The target is a DUF982 domain-containing protein from Paracoccaceae, and the sequence used here may be just one domain of it. The site is a largely helical surface with an adjoining loop, and the binder is an antibody Fv.

Target sequence: MWSQPVVFVHEKRGLQSIKSSFEALQILDSWWTKVDGAAYKNAIIVCVSAMQGERTHEDARAAFISALIEGDIDLAPVEKS

Starting design: VH: QVQLQESGPGLVAPSQSLSITCTVSGFSLTSSIVNWVRQPPGKGLEWLGMIWIDGSTSYNSALKSRLSISKDNSKSQVFLKMNSLHTDDTARYYCARNGELGLLYWGQGTTLTVSS VL: DIVLTQSPASLSASVGETVTITCRASGNIRKLLAWYQQKQGKSPQLLVYYAKFLLDGVPSRFSGSGSGTQYSLKINSLQPEDFGSYYCQHSYVPPSTFGGGTKLEIK

The site's helical residues are Leu25, Gln26, Asp29, Tyr40, Lys41, Ile44, Ile45, Val48, Ser49 and Gln52, and the loop adds Gly53 and Glu54. Target residues carry no prefix, while H: and L: mark the antibody's heavy and light chains, each numbered sequentially. All structures and binding effects here are inferred by computation, not observed. Each round modifies the running best, which at first is the starting design.

## Round 1

In CDR-L1, L:Lys31 forms a salt bridge with Asp29. Does histidine in place of L:Lys31 disrupt association with the target?

Result: No, predicted association is about the same. Histidine only grazes Asp29, so the salt bridge appears dispensable, perhaps because water competes for both charges. The starting design remains the running best.

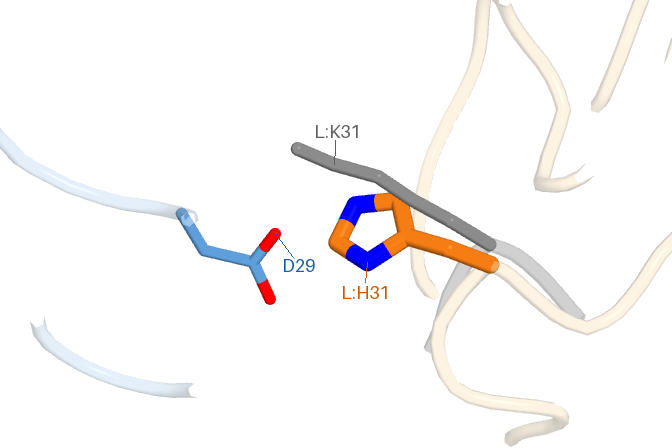
Histidine in place of L:Lys31 near Asp29, with the old side chain gray, the new one orange and target residues blue. The close-ups each come from a single predicted structure, whose polar contacts are dashed; only those that persist from model to model count as bonds in the text.

## Round 2

Tyrosine goes in place of both H:Trp52, which hydrogen-bonds to the backbone of Gln52 from CDR-H2, and L:Phe53, which rests against Tyr40, Lys41 and Ile44 from CDR-L2. Is this variant a poorer binder than the running best?

Result: Yes, it is predicted to be far poorer, and it is dropped. It has no reliable placement on the target. An added hydroxyl at L:53 might be costly to bury, but either change could be responsible.

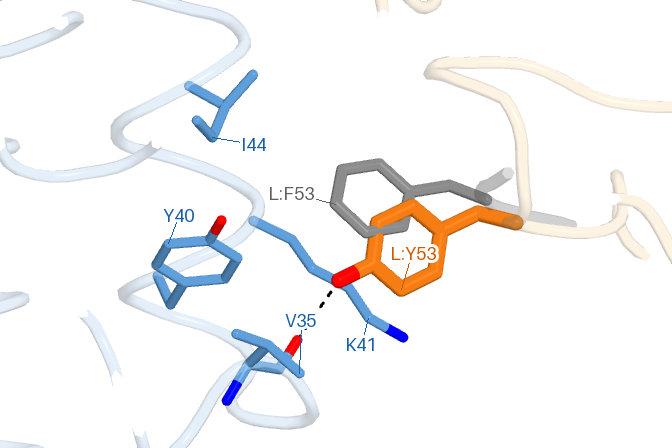
Tyrosine in place of L:Phe53, with Tyr40, Lys41 and Ile44.

## Round 3

H:Ile53 in CDR-H2 lies against Glu54, and H:Leu101 in CDR-H3 covers Ile45 and Val48. Do valine in place of H:Ile53 and phenylalanine in place of H:Leu101 leave binding intact?

Result: No, modelled binding is severely impaired, and neither change is kept. The complex is too uncertain to read contacts from. A rigid ring may fit the helix less well than leucine does, though the valine's share is unknown.

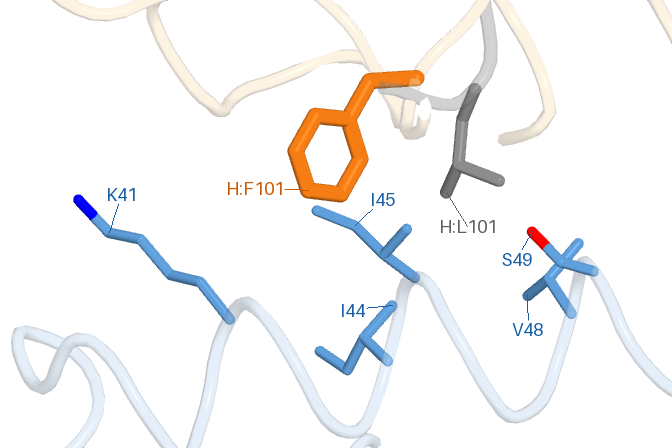
Phenylalanine in place of H:Leu101, laid onto the earlier design's pose near Ile45 and Val48.

## Round 4

L:Leu32 in CDR-L1 makes a nonpolar contact with Val48. Does phenylalanine in place of L:Leu32 disrupt association?

Result: Yes, predicted association is weaker, so leucine stays. No dependable binding position emerges. Both residues are hydrophobic, which suggests that the difficulty lies in size or shape.

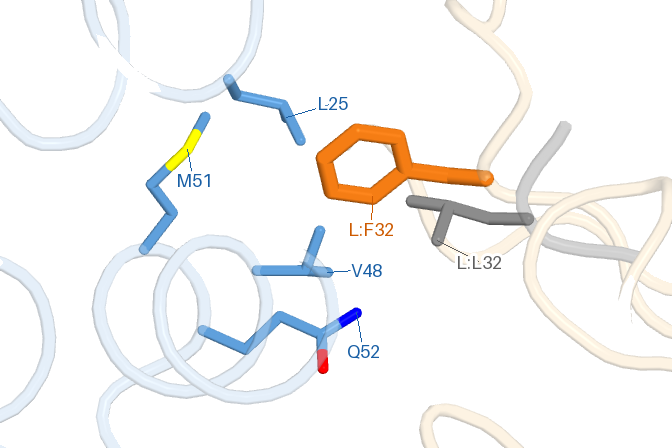
Phenylalanine in place of L:Leu32, with Leu25, Val48, Met51 and Gln52.

## Round 5

Isoleucine goes in place of H:Leu101, the residue over Ile45 and Val48, and lysine in place of L:Tyr92, which brushes Gln52 from CDR-L3. Is this variant a poorer binder than the running best?

Result: Yes, it is expected to bind less well and is set aside. Its position on the target is uncertain. Isoleucine branches closer to the backbone than leucine and may pack differently, but the new charge at L:92 could also matter.

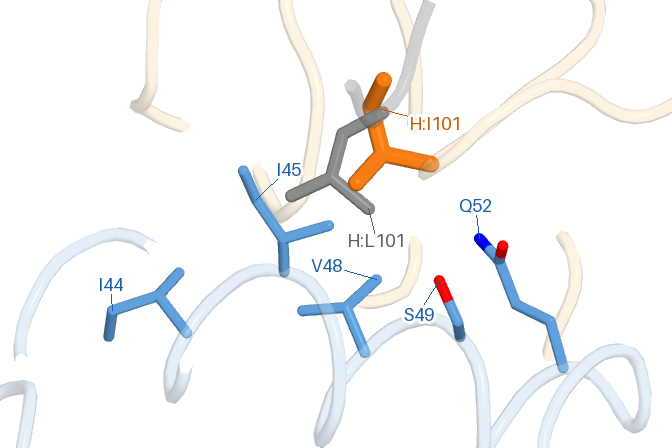
Isoleucine in place of H:Leu101, near Ile45 and Val48.

## Round 6

H:Asn98 in CDR-H3 makes slight contact with Glu54. L:Tyr50 in CDR-L2 hydrogen-bonds to Asp29 and lies against both Asp29 and Ile44. Do proline in place of H:Asn98 and threonine in place of L:Tyr50 leave binding intact?

Result: No, computed binding falls sharply, and both are discarded. The model finds no convincing arrangement. Threonine keeps a hydroxyl but probably lacks the reach of tyrosine, while proline could distort CDR-H3.

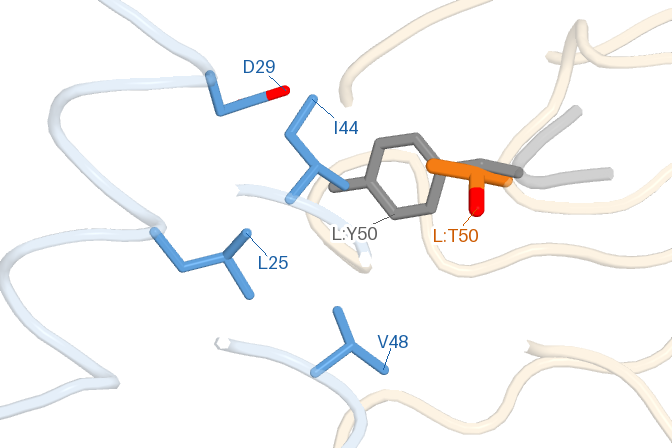
Threonine in place of L:Tyr50, with Asp29 and Ile44.

## Round 7

Asparagine goes in place of L:Tyr50, the partner of Asp29 and Ile44, and isoleucine in place of L:Tyr92, on the fringe of Gln52. Does this pair disrupt association?

Result: Yes, association is predicted to be badly disrupted, and the running best stands. The placement is again unreliable. Asparagine can donate a hydrogen bond but offers little surface for Ile44, a plausible cost that cannot be separated from the change at L:92.

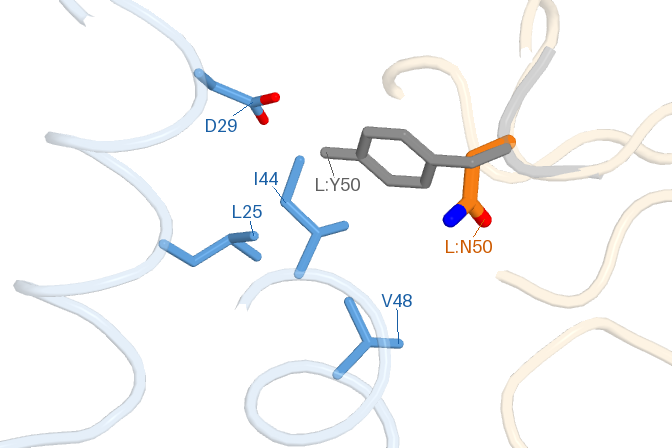
Asparagine in place of L:Tyr50, laid onto the earlier design's pose near Asp29 and Ile44.

## Round 8

Threonine goes in place of H:Ile53, which lies against Glu54, and phenylalanine in place of L:Tyr49, a framework residue resting on Ile45. Is this variant a poorer binder than the running best?

Result: No, it is a better predicted binder and becomes the running best. L:Phe49 contacts Lys41 as well as Ile45, H:Thr53 lightly touches Gly53, and the unchanged L:Lys52 gains a hydrogen bond to Tyr40. Losing the hydroxyl may let the ring settle against the helix, and threonine may suit the polar loop, but neither change earns the credit alone.

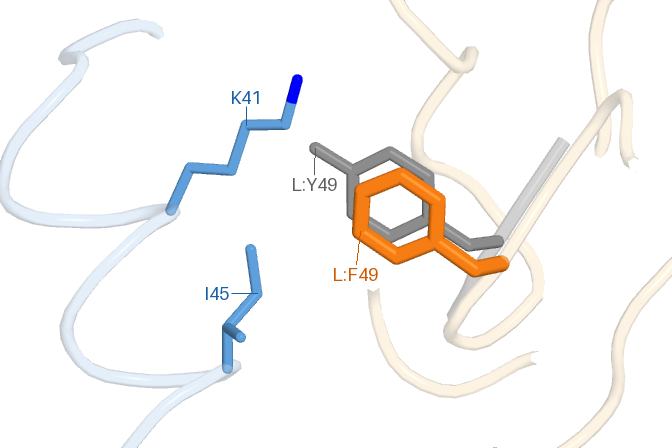
Phenylalanine in place of L:Tyr49, with Lys41 and Ile45.

## Round 9

H:Trp52 hydrogen-bonds to the backbone of the target's Gln52. Does arginine in place of H:Trp52 leave binding intact?

Result: Yes, and predicted binding improves, making this the running best. Arginine itself has no lasting contact with the target, but the backbone of H:Ile33 in CDR-H1 gains a hydrogen bond to Glu54. The benefit may be indirect, with the target's loop settling differently, or the positive charge may complement Glu54 from a distance.

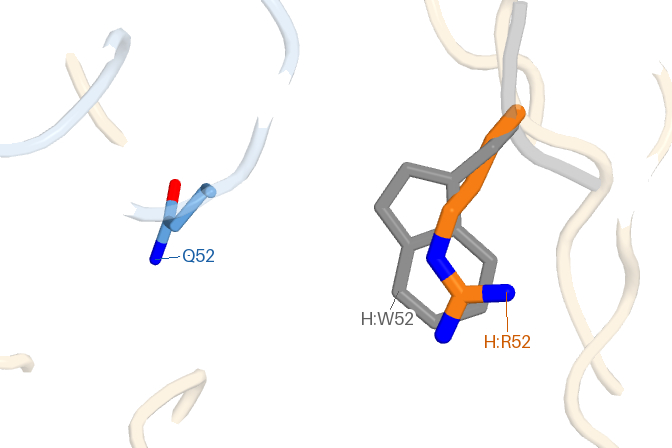
Arginine in place of H:Trp52, with the target's Gln52.

## Round 10

H:Glu100 in CDR-H3 skims Ile45, and L:Lys31 pairs with Asp29. Do serine in place of H:Glu100 and histidine in place of L:Lys31 disrupt association?

Result: No, modelled association is essentially unaffected, and the changes are not carried forward. Serine makes no consistent contact, and histidine stays at the edge of Asp29. Neither original side chain seems essential.

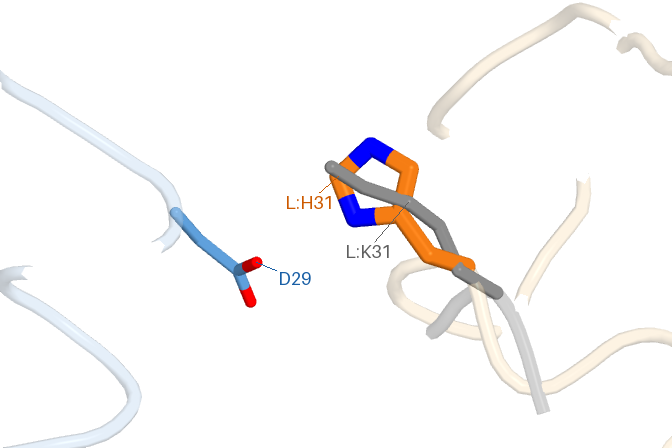
Histidine in place of L:Lys31, beside Asp29.

## Round 11

Phenylalanine goes in place of L:Leu32, which sits on Val48, and tyrosine in place of L:Phe49, which sits on Lys41 and Ile45. Is this variant a poorer binder than the running best?

Result: Yes, far poorer in the prediction, so it is dropped. Yet L:Phe32 touches Leu25, Val48 and Met51, and L:Tyr49 hydrogen-bonds to Lys41 while keeping Ile45. New contacts also join L:Arg30 to Phe22, L:His31's counterpart in this design, L:Lys31, to Asp29, and L:Tyr50 to Leu25. These additions do not explain the loss, though they may reflect a shift into a less favorable fit.

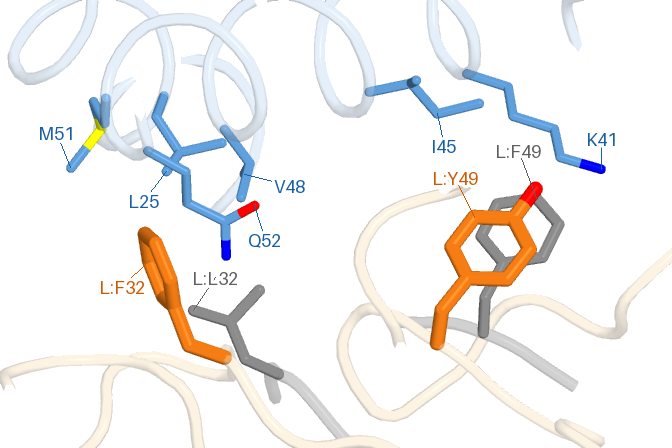
Phenylalanine in place of L:Leu32 and tyrosine in place of L:Phe49, with Leu25, Lys41, Ile45, Val48 and Met51.

## Round 12

L:Tyr50 engages Asp29 and Ile44, while L:Phe53 covers Tyr40, Lys41 and Ile44. Do leucine in place of L:Tyr50 and methionine in place of L:Phe53 leave binding intact?

Result: No, a large loss of binding is predicted, and both rings stay. No trustworthy complex is found. The replacements are hydrophobic but lack flat aromatic faces, and leucine cannot hydrogen-bond to Asp29. Either loss might be enough.

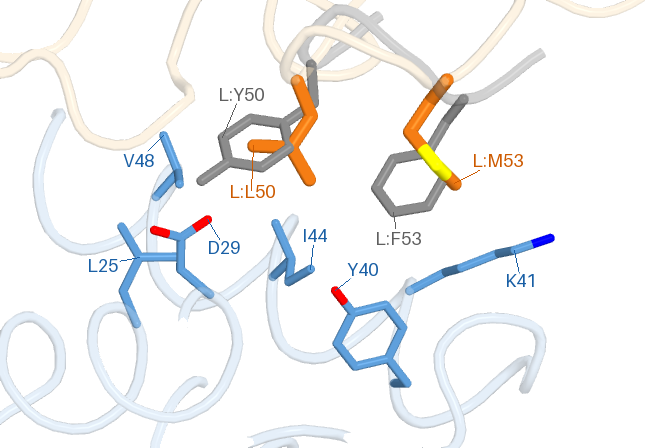
Leucine in place of L:Tyr50 and methionine in place of L:Phe53, with Asp29, Tyr40, Lys41 and Ile44.

## Round 13

H:Ser32 in CDR-H1 just reaches Glu54, and L:Phe49 rests on Lys41 and Ile45. Do alanine in place of H:Ser32 and arginine in place of L:Phe49 disrupt association?

Result: Yes, computed association is much weaker, and the pair is discarded. Alanine keeps the faint contact with Glu54, while arginine brings a positive charge close to Lys41. Repulsion and lost nonpolar packing are the likeliest causes, although arginine is not tested alone.

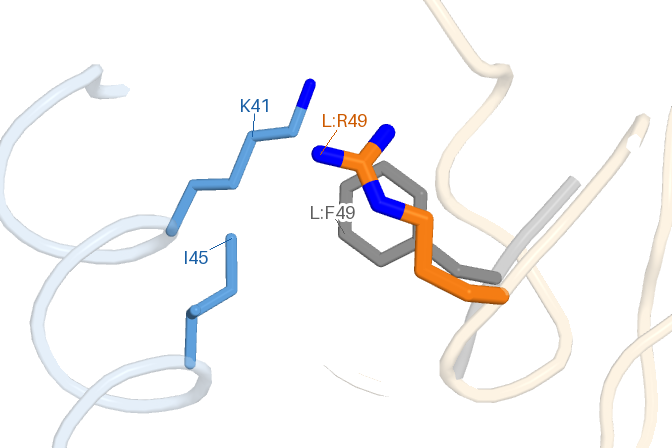
Arginine in place of L:Phe49, with Lys41 and Ile45.

## Round 14

In the running best, H:Asn98 now hydrogen-bonds to Glu54. Is a variant with tyrosine in place of H:Asn98 a poorer binder?

Result: Yes, its predicted binding is poorer, so asparagine stays. Tyrosine hydrogen-bonds to Gln52 instead, and the bond from the H:Ile33 backbone to Glu54 disappears. The larger residue seems to unsettle the hold on Glu54, and its new bond does not compensate.

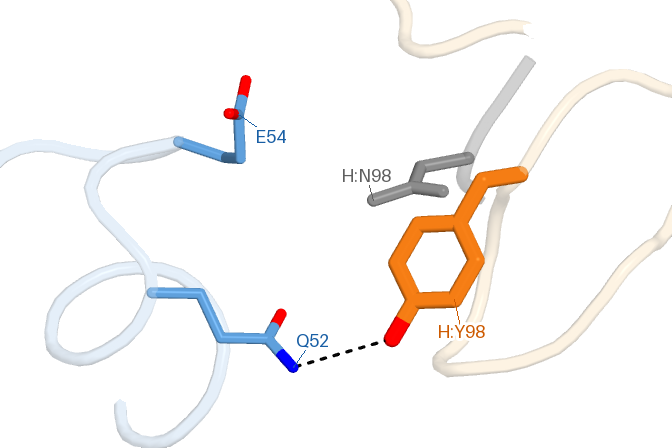
Tyrosine in place of H:Asn98, with Gln52 and Glu54.

## Round 15

L:Leu32 contacts Val48, and L:Phe53 contacts Tyr40, Lys41 and Ile44. Do phenylalanine in place of L:Leu32 and methionine in place of L:Phe53 leave binding intact?

Result: No, binding is expected to be greatly impaired, and neither is kept. The binder's position cannot be pinned down. Phenylalanine at L:32 is already suspect from round 4, and flexible methionine may be a poor substitute for a ring.

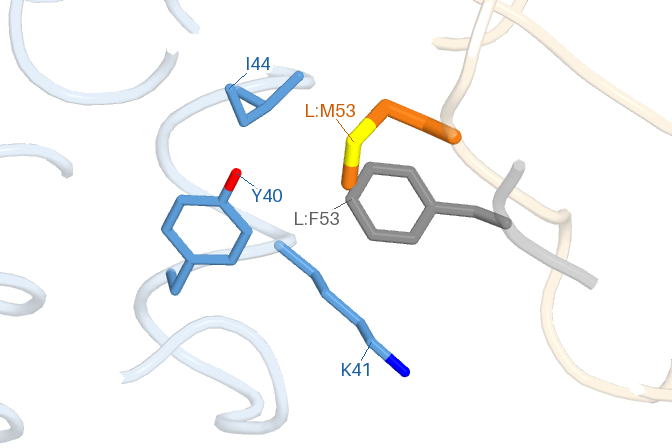
Methionine in place of L:Phe53, with Tyr40, Lys41 and Ile44.

## Round 16

Phenylalanine now goes alone in place of L:Leu32, the partner of Val48, in a design that has changed since round 4. Does it disrupt association?

Result: Yes, predicted association is weaker, and leucine remains. The ring touches Leu25, Val48 and Met51, L:Tyr50 reaches Leu25, and L:Ser91 gains a hydrogen bond to Gln52. The extra contacts do not account for the decline, which may come from crowding. The losses in rounds 11 and 15 are larger on this same background, suggesting that L:Tyr49 and L:Met53 each add a cost there.

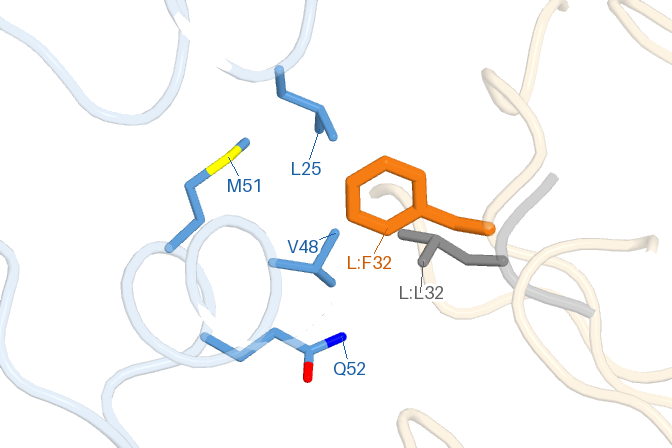
Phenylalanine in place of L:Leu32, with Leu25, Val48, Met51 and Gln52.

## Round 17

L:Tyr50 hydrogen-bonds to Asp29 and lies against it and Ile44. Is a variant with glutamate in place of L:Tyr50 a poorer binder than the running best?

Result: Yes, it is modelled as far poorer and is set aside. It has no credible placement. Glutamate would probably repel Asp29, and like threonine, asparagine and leucine it lacks tyrosine's combination of ring and hydroxyl. This single change shows the position's importance in the predictions directly.

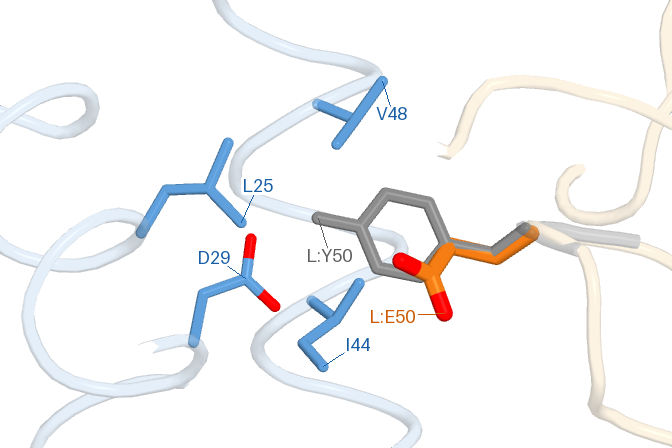
Glutamate in place of L:Tyr50, laid onto the earlier design's pose near Asp29 and Ile44.

## Round 18

Histidine goes in place of both H:Ser32, which grazes Glu54, and L:Lys31, which forms the salt bridge with Asp29. Does this pair leave binding intact?

Result: Yes, and it improves predicted binding, so both are carried forward. H:His32 hardly touches Glu54 and L:His31 hardly touches Asp29, but H:Thr53 gains a hydrogen bond to the backbone of Gly53. Since L:His31 brings no gain in rounds 1 and 10, H:His32 may be helping indirectly, though it is never tried alone.

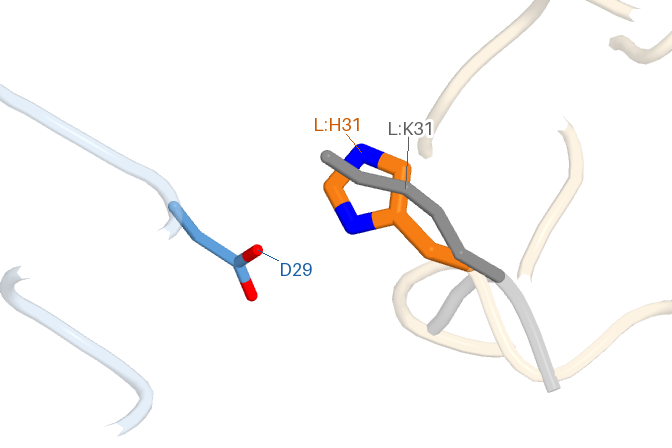
Histidine in place of L:Lys31, shown with Asp29.

## The overall best

The round 18 design is the overall best, with a confidently modelled interface and far better predicted binding than the start. It carries H:Thr53 and L:Phe49 from round 8, H:Arg52 from round 9, and H:His32 and L:His31 from round 18.

Final design: VH: QVQLQESGPGLVAPSQSLSITCTVSGFSLTSHIVNWVRQPPGKGLEWLGMIRTDGSTSYNSALKSRLSISKDNSKSQVFLKMNSLHTDDTARYYCARNGELGLLYWGQGTTLTVSS VL: DIVLTQSPASLSASVGETVTITCRASGNIRHLLAWYQQKQGKSPQLLVFYAKFLLDGVPSRFSGSGSGTQYSLKINSLQPEDFGSYYCQHSYVPPSTFGGGTKLEIK

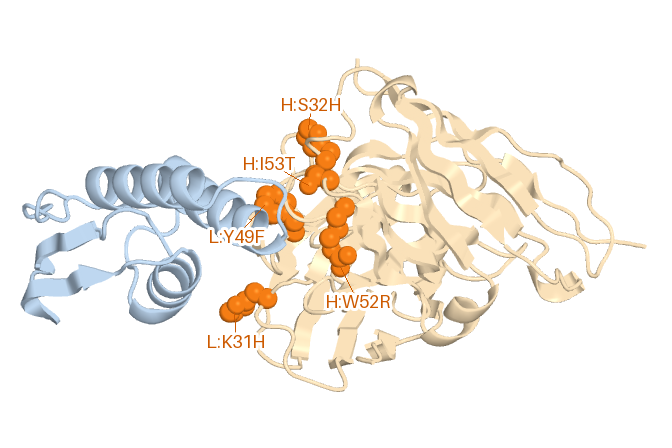
The whole final complex, with the target pale blue, the binder pale orange and the side chains that differ from the start as orange spheres.

## What this target wants

On the helical surface, the predictions favor closely fitted nonpolar side chains. Leucines at L:32 and H:101 cover Val48, with H:Leu101 also on Ile45. Phenylalanine at L:49 meets Lys41 and Ile45, and another at L:53 meets Tyr40, Lys41 and Ile44. Tyrosine at L:50 supplies a ring for Ile44 and a hydrogen bond for Asp29. The evidence is most direct for L:32 and L:50, since the other positions change only in pairs.

Around this core, they favor polar contacts. L:Lys52 bonds to Tyr40, and L:Asp56 forms a salt bridge with Lys41. At the target's loop, H:Thr53 bonds to the Gly53 backbone, while H:Ile33 rests on Glu54 and bonds to it through its own backbone. Compact asparagine is preferred at H:98, and arginine does better than tryptophan at H:52 despite having no stable contact. The L:Lys31 salt bridge appears optional.

The predictions argue against extra bulk at L:32 or H:98, giving up the rings at L:50 or L:53, and placing like charges beside Asp29 or Lys41. They also warn that a design with more contacts need not be a better one.